User: What is the target?

Model: It is a surface-adhesin protein E-like domain-containing protein from Neisseriales, possibly just one domain of it.

User: Here are the sequences.

Target: MTRWSALAAALLAAPPALAADWLVYEAGEALELAIDRDAVWRENGLVHFVNQERFAERRYDKRYNVRYAIRRSEGWADCGRYRYQLVSSSYHSASGRTLYATLFPLQSYNRSWQPVYEGSVADAMLTRVCELGRSAPNKKSPTP

Starting minibinder: EPEISKRQYLQVARYRVRQILKSFREDNPDSDSEEAREQARAMLRRLRDEARQFLGSGSSDFDF

A model of the two together, with the target as the first chain:
């Protein structure tokens, strides 16, 4: 009896589209931080990353008129100089639904590498990104 | 010399578009509503316009 129920449960329980491979690297009462392990790779001496900030209290961004619980930021880390540059941000509901997304102009940010201060949120992020990057694939691009 | 190339920028832009489309399909079972579709289209238009501004008007590499 249980073999068919187990097969049905396995099919229902294995929708990979419902879970991302988020590695939580800091969790507090106000903020949870995670890196998407499937989005870490090295290319041209830089480490690609996607970071997720989950806020306990919803935030409001007046520029985009968006109330959000999750912000995802995508960019490149220069682990040799311990700095990073964001290329894209997106804003999500608590359930993960995309509410707003934008790209940053590359010309504006090529000279605006973000410094990282010891003990900051960015320090925690970059420590983890660079740690993962040391063992990550060194390739031009993941599949489109 | 660690600079983000145009190719690396386009990879991020394409990845973001795919993630928006995936999220829209998966998180909105009632995605037939015109409001939800218009919101997704507006986001994709903004991303396209931002990428075009960076790459110039002749680029067709950014596919939605």
């Amino acid at each position: 009896m249980t073999r068919w129920s187990a097969l049905a449960a396995a099919l229902l329980a294995a929708p990979p589209a419902l879970a991302a491979d988020w590695l939580v690297y800091e969790a507090g009462e106000a903020l949870e931080l995670a890196i998407d392990r499937d989005a870490v790779w090295r290319e041209n001496g830089l480490v690609h990353f996607v970071n997720q900030e989950r806020f306990a209290e919803r935030r409001y961004d007046k520029r985009y008129n968006v109330r959000y619980a999750i912000r995802r930021s995508e960019g490149w880390a220069d682990c040799g100089r311990y700095r990073y540059q964001l290329v894209s941000s997106s804003y999500h509901s608590a359930s993960g639904r995309t509410l707003y997304a934008t790209l940053f102009p590359l010309q504006s940010y090529n000279r605006s590498w973000q410094p990282v201060y010891e003990g900051s949120v960015a320090d925690a992020m970059l420590t983890r990104v660079c740690e993962l990057g040391r063992s990550a694939p060194n390739k031009k691009s993941p599949t489109p | 010399e660690p600079e983000i190339s145009k190719r690396q920028y386009l990879q991020v832009a394409r990845y973001r578009v795919r993630q928006i489309l995936k999220s829209f399909r998966e998180d909105n079972p009632d995605s037939d509503s015109e409001e939800a579709r218009e919101q997704a289209r507006a986001m994709l238009r903004r991303l396209r316009d931002e990428a075009r501004q960076f790459l110039g008007s002749g680029s067709s590499d950014f596919d939605f």

Where is the site?

Model: It spans target strand residues, including W41, E43, W76, V87 and Y100 to F104, and adjoining loops. All structures and outcomes here are computed by a model rather than measured, and real binding may differ. Each design adds substitutions to the parent, the best binder so far.

User: The starting binder has no reliable placement, so its contacts are unknown. Does E26I/E50R, in helices 1 and 2 respectively, strengthen binding?

Model: No, predicted binding stays about the same. The placement remains uncertain, and the parent is kept.

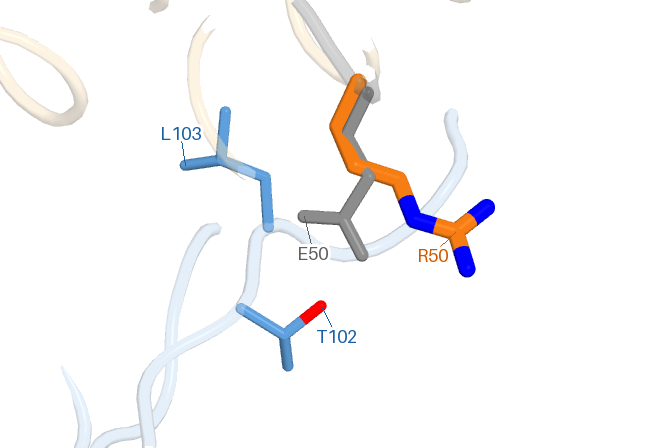
E50R near target T102 and L103, with the old side chain gray, the new one orange and target residues blue. Only one of the repeated predictions is pictured each time, with dashes for its possible hydrogen bonds; only those that persist from model to model count as bonds in the text.

User: Binder Q8, in helix 1, has no assignable contacts either. What's the effect of Q8W?

Model: Negative, by prediction. With neither version convincingly docked, the contacts can't say why the large ring does worse.

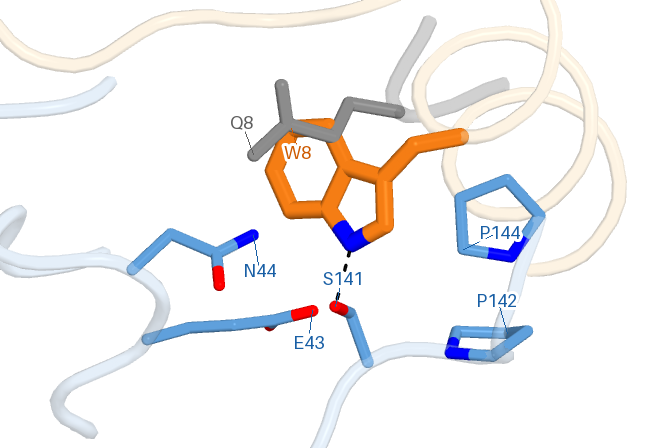
Q8W near target E43 and N44, with the old binder laid onto the new pose.

User: How does E3Q/R18P/L47S compare with the parent? The first two sit in helix 1 and the third in helix 2, all without known partners.

Model: It is predicted to bind more weakly, and its placement is still unsettled. Proline can disrupt a helix and serine removes hydrophobic surface, but neither is isolated here.

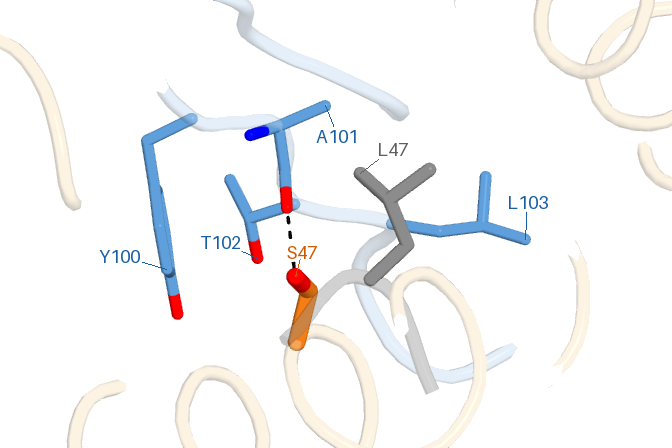
L47S near target Y100 to L103, with the old binder laid onto the new pose.

User: Suppose E26D were introduced in helix 1, where the glutamate has no established contact. What would happen?

Model: Binding would likely improve, and this becomes the parent. The binder now takes a defined position, yet its D26 only grazes target L18, too little to explain the gain.

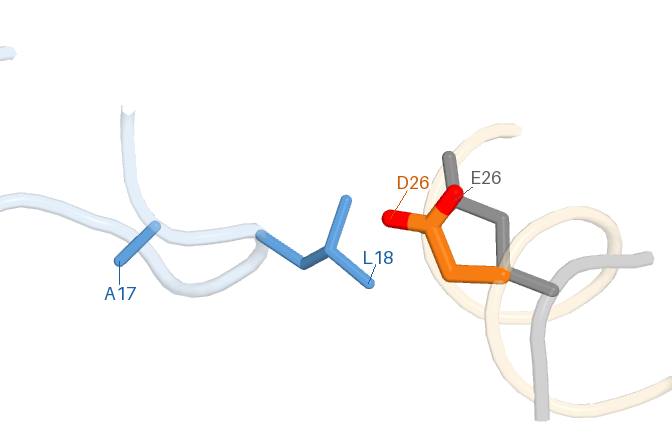
E26D beside target A17 and L18.

User: Binder Q8 now lies against target E43 and W76 and hydrogen-bonds to the E43 backbone. Binder E50 hydrogen-bonds to target T102 and the L103 backbone, and binder L55 rests on target L106. Is binding worse or better with Q8R/E50F/L55E?

Model: Much worse in the prediction, and the defined placement is lost. Phenylalanine can't make the glutamate's hydrogen bonds, and L55E puts charge at a hydrophobic contact. Any of the three substitutions could be responsible.

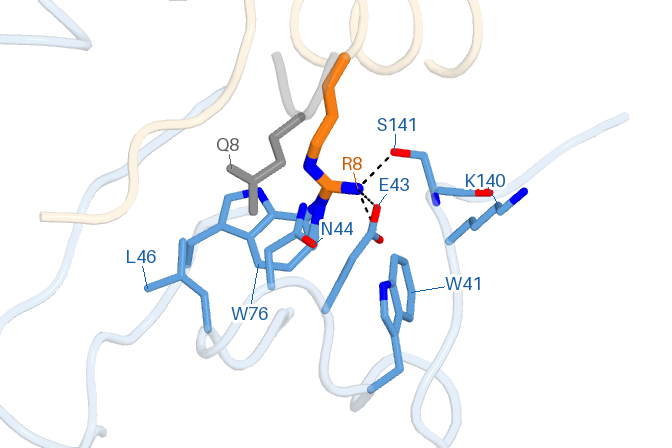
Q8R near target W41, E43, N44, L46 and W76.

User: Binder A40, in helix 2, has no lasting target contact. Would skipping A40V mean missing a better binder?

Model: Yes, it is predicted to bind better and becomes the parent. The valine makes no lasting contact either. Elsewhere, binder D27 gains a salt bridge with target R97, binder R46 hydrogen-bonds to target Y100, and binder E50 settles against target L103, while binder Y15 loses its hydrogen bond to target D36. Valine may act indirectly, adjusting how the helices sit.

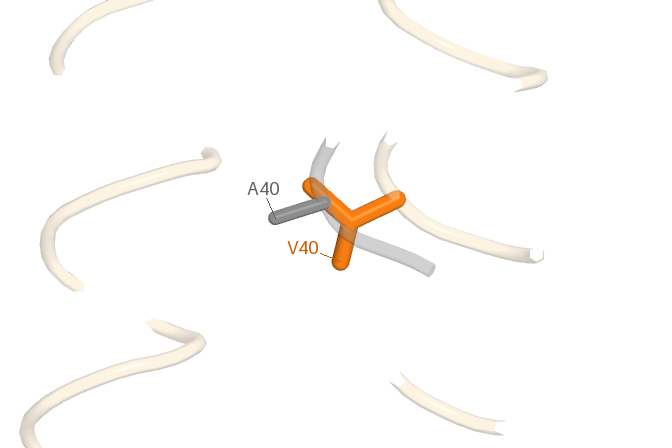
A40V, with no target residue close enough to be drawn.

User: Binder Y15 touches target V50 and E74, binder L47 touches target T102 and L103, and binder F54 covers target L103 to P105. Does Y15N/L47Q/F54Y strengthen binding?

Model: No, predicted binding gets far weaker, with no trustworthy placement. Making three packing residues more polar plausibly erodes the interface, though their separate shares are unknown.

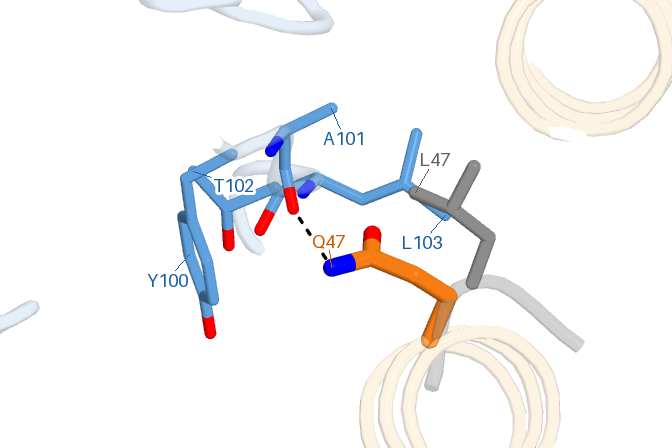
L47Q near target Y100 to L103.

User: Binder F24, in helix 1, stays clear of the target. What's the effect of F24W?

Model: Negative, the model predicts. Tryptophan forms no persistent contact either, so the interface offers no explanation. The larger ring might fit the binder's own fold less well.

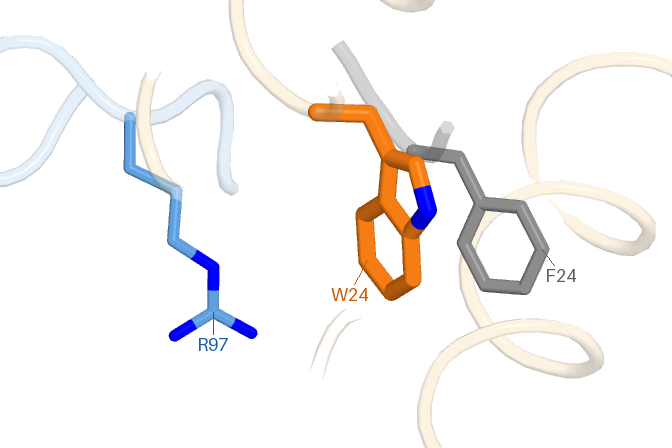
F24W near target R97.

User: Binder P2 rests on target L46, and binder A51 just brushes target L103. How does P2M/A51M compare with the parent?

Model: It is expected to bind more weakly. Binder M2 makes a backbone hydrogen bond to target W113, while binder M51 still only brushes target L103. Binder R7, R16 and I20 lose contacts with target P142, S88 and T98 respectively, so the longer side chains may disturb the fit.

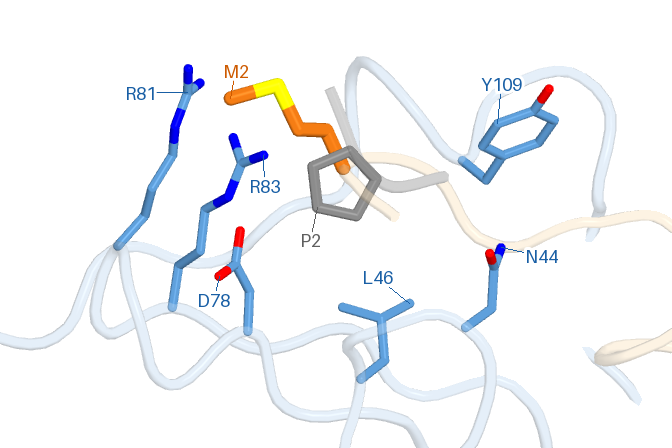
P2M near target N44, L46, D78 and R83.

User: Suppose E50Q/F54Y were introduced. Binder E50 touches and hydrogen-bonds to target T102 and L103, and binder F54 lies across target L103 to P105. What would happen?

Model: Binding would likely improve, giving a new parent. Binder Q50 keeps both hydrogen bonds, and binder Y54 keeps the ring's packing. Binder R7 gains a salt bridge with target E43, while binder R16 loses its bond to the target S88 backbone. A neutral amide that can both donate and accept hydrogen bonds may suit this strand, but neither substitution is isolated. The earlier collapse with F54Y probably owed more to Y15N or L47Q.

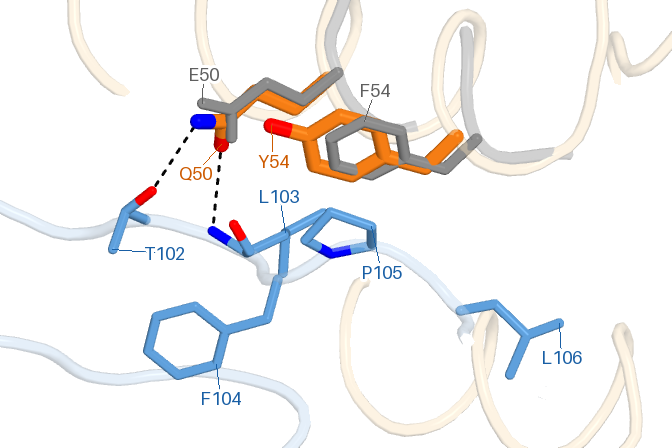
E50Q/F54Y beside target T102 to L106.

User: Binder D26 only grazes target L18. Is binding worse or better with D26N?

Model: Neither; it is essentially unchanged in the model, so the parent stays. Asparagine loses even that faint touch, which suggests that neither the contact nor the negative charge matters much.

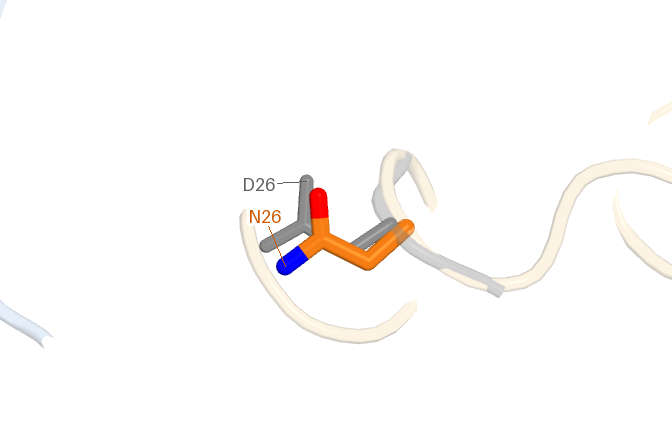
D26N with the old binder laid onto the new pose, and no target residue close enough to be drawn.

User: In helix 1, Y9 touches target V87, L103 and L106 and hydrogen-bonds to the F104 backbone. Binder Q11 hydrogen-bonds to target E43. Binder R16 forms a salt bridge with target E74, hydrogen-bonds to S88 and S90, and touches A101. Would skipping Y9F/Q11R/R16L mean missing a better binder?

Model: Yes, predicted binding improves, and all three carry forward. Binder F9 retains target V87 and L103, and binder L16 retains only target A101. Binder R11 lies against target W41 and forms a salt bridge with E43, as binder R7 loses its own, though it also nears the like-charged target K139. Binder S23 gains a hydrogen bond to target T98. The new salt bridge and nonpolar packing may together outweigh the lost polar bonds.

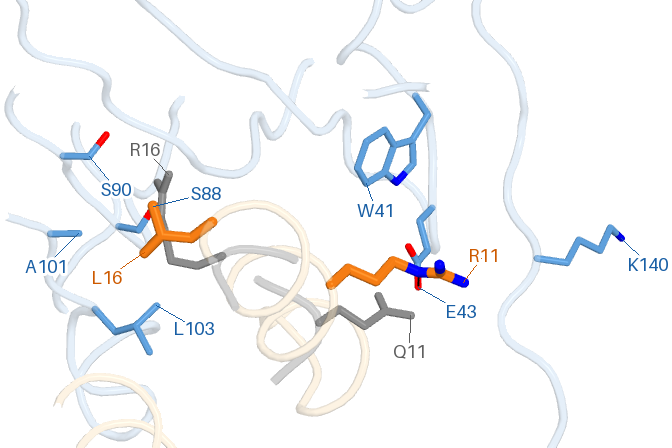
Q11R/R16L near target W41, E43, S88, S90 and A101.

User: Binder A42, in helix 2, has no regular target partner. Does A42T strengthen binding?

Model: No, computed binding stays about the same. Threonine finds no partner either, and the parent is unchanged.

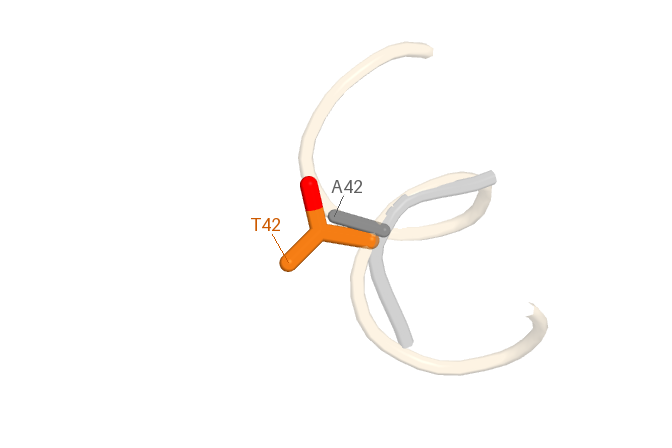
A42T, with no target residue close enough to be drawn.

User: Binder I20, in helix 1, leans on target T98. What's the effect of I20W?

Model: Strongly negative, by prediction. Tryptophan still touches target T98, and binder L16 gains target S88, but binder M43 loses its contact with T98. The bulky ring may crowd the spot where both helices meet this target loop.

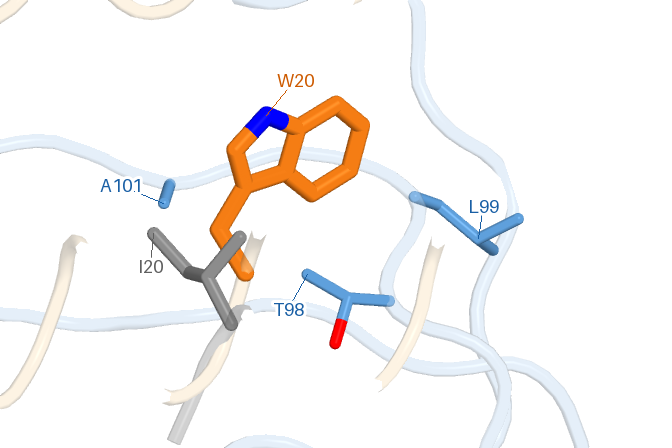
I20W beside target T98, L99 and A101.

User: Binder Q19, in helix 1, lightly touches target R72 and T98. How does Q19K compare with the parent?

Model: It is predicted to bind about as the parent does and isn't kept. Lysine forms a salt bridge with target E74, but the cost of shedding water may cancel the benefit.

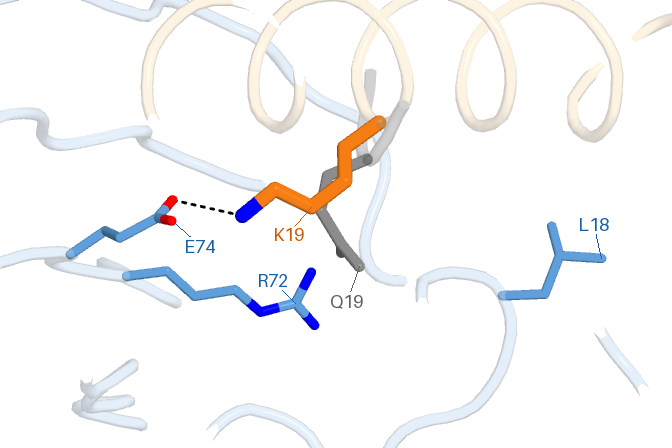
Q19K near target L18, R72 and E74.

User: Binder P2 skims target D78, R83, N110 and W113. Binder Q8 touches target W76 and E43, bonding to the latter's backbone, and binder V12 touches target E74, W76 and V87. What would happen with P2D/Q8L/V12A?

Model: Probably little change, so the parent stays. Binder D2 has no lasting contact, binder L8 meets target L46 and W76, and binder A12 keeps target E74 and V87. The binder shifts, bringing its R7, R11 and Y15 against target P144, W76 and H48 respectively, while its I4 leaves target W76, Q85 and W113. Gains and losses seem to balance.

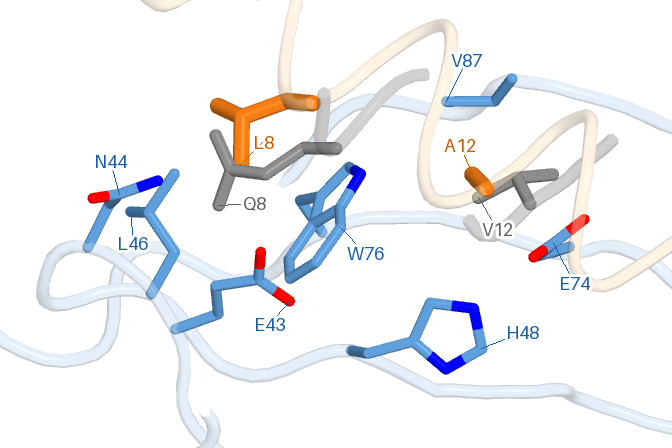
Q8L/V12A near target E43, L46, E74, W76 and V87.

User: Binder S23, in helix 1, hydrogen-bonds to target T98, while the binder's loop residues N28 and D63 lack stable contacts. Is binding worse or better with S23E/N28V/D63T?

Model: Neither, in the prediction, and none is kept. Binder E23 preserves the hydrogen bonds and adds packing against target R97 and T98, to no evident benefit. The loop substitutions remain out of contact.

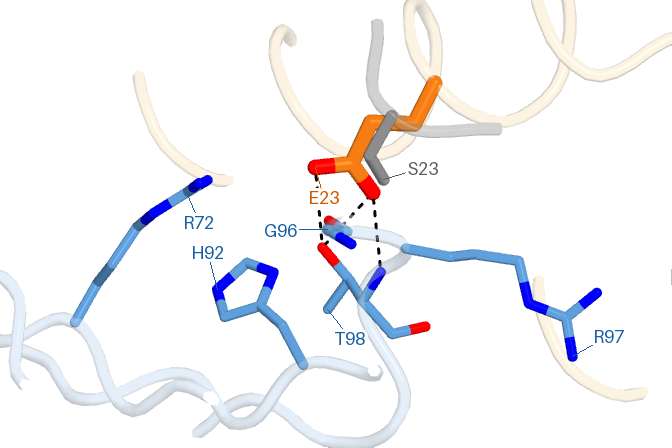
S23E near target R72, G96, R97 and T98.

User: Binder Q8 still contacts target E43 and W76, binder V12 still contacts target E74, W76 and V87, and the binder's loop residue D32 has no lasting partner. Would skipping Q8L/V12A/D32E mean missing a better binder?

Model: Yes, it is predicted to bind better and becomes the parent. Binder L8 nestles among target E43, N44, L46 and W76, with a backbone hydrogen bond to W76. Binder A12 keeps target E74 and V87, and binder E32 stays out of contact. The binder shifts: its I4 trades target W76, Q85 and W113 for N44, its S5 reaches target L106, and its F9 reaches target P105.

Leucine beside a smaller neighbor may let helix 1 seat better. However, the same pair was neutral with P2D, so either P2D offset a gain or D32E helps indirectly.

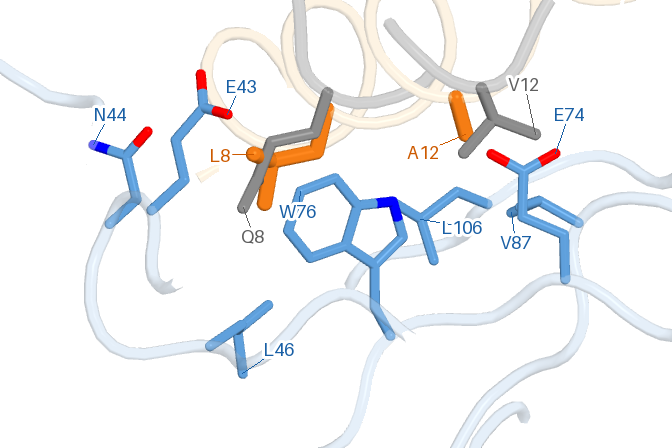
Q8L/V12A near target E43, N44, L46, W76 and V87.

User: Which design is best overall?

Model: The one just described, with Q8L/Y9F/Q11R/V12A/R16L/E26D/D32E/A40V/E50Q/F54Y. It is predicted to bind far better than the start, with a confidently modelled interface.

Final binder: EPEISKRLFLRAARYLVRQILKSFRDDNPDSESEEAREQVRAMLRRLRDQARQYLGSGSSDFDF

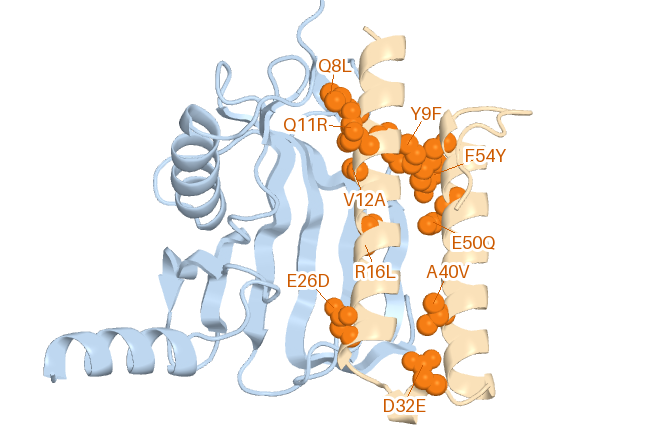
The whole final complex, with the target pale blue, the binder pale orange and side chains that differ from the start as orange spheres.

User: What does this target want from a binder?

Model: The predictions favor two helices with largely nonpolar contact faces and a few well-placed polar groups. In helix 1, they favor leucine at 8 against target L46 and W76, paired with a small residue at 12. Aromatic rings at binder 9 and 15 cover target L103 and P105, and target W41 and H48, respectively. Binder R11 pairs with target E43, and binder L16 covers target A101.

Helix 2 follows the target from T98 to P105, with hydrophobic M43 and L47, backbone-binding R46 and Q50, and an aromatic ring at 54. Target L103 is the hub, touched by binder F9, A13, L47, Q50 and Y54. Many of these preferences come from combined substitutions, so individual credit is uncertain. Away from the interface, the predictions also favor valine over alanine at binder 40.

They disfavor tryptophan at binder 8, 20 and 24, and combinations that make packing residues 15, 47 or 55 polar or remove the hydrogen bonding at 50. Extra contacts from binder 19 or 23 bring no predicted gain.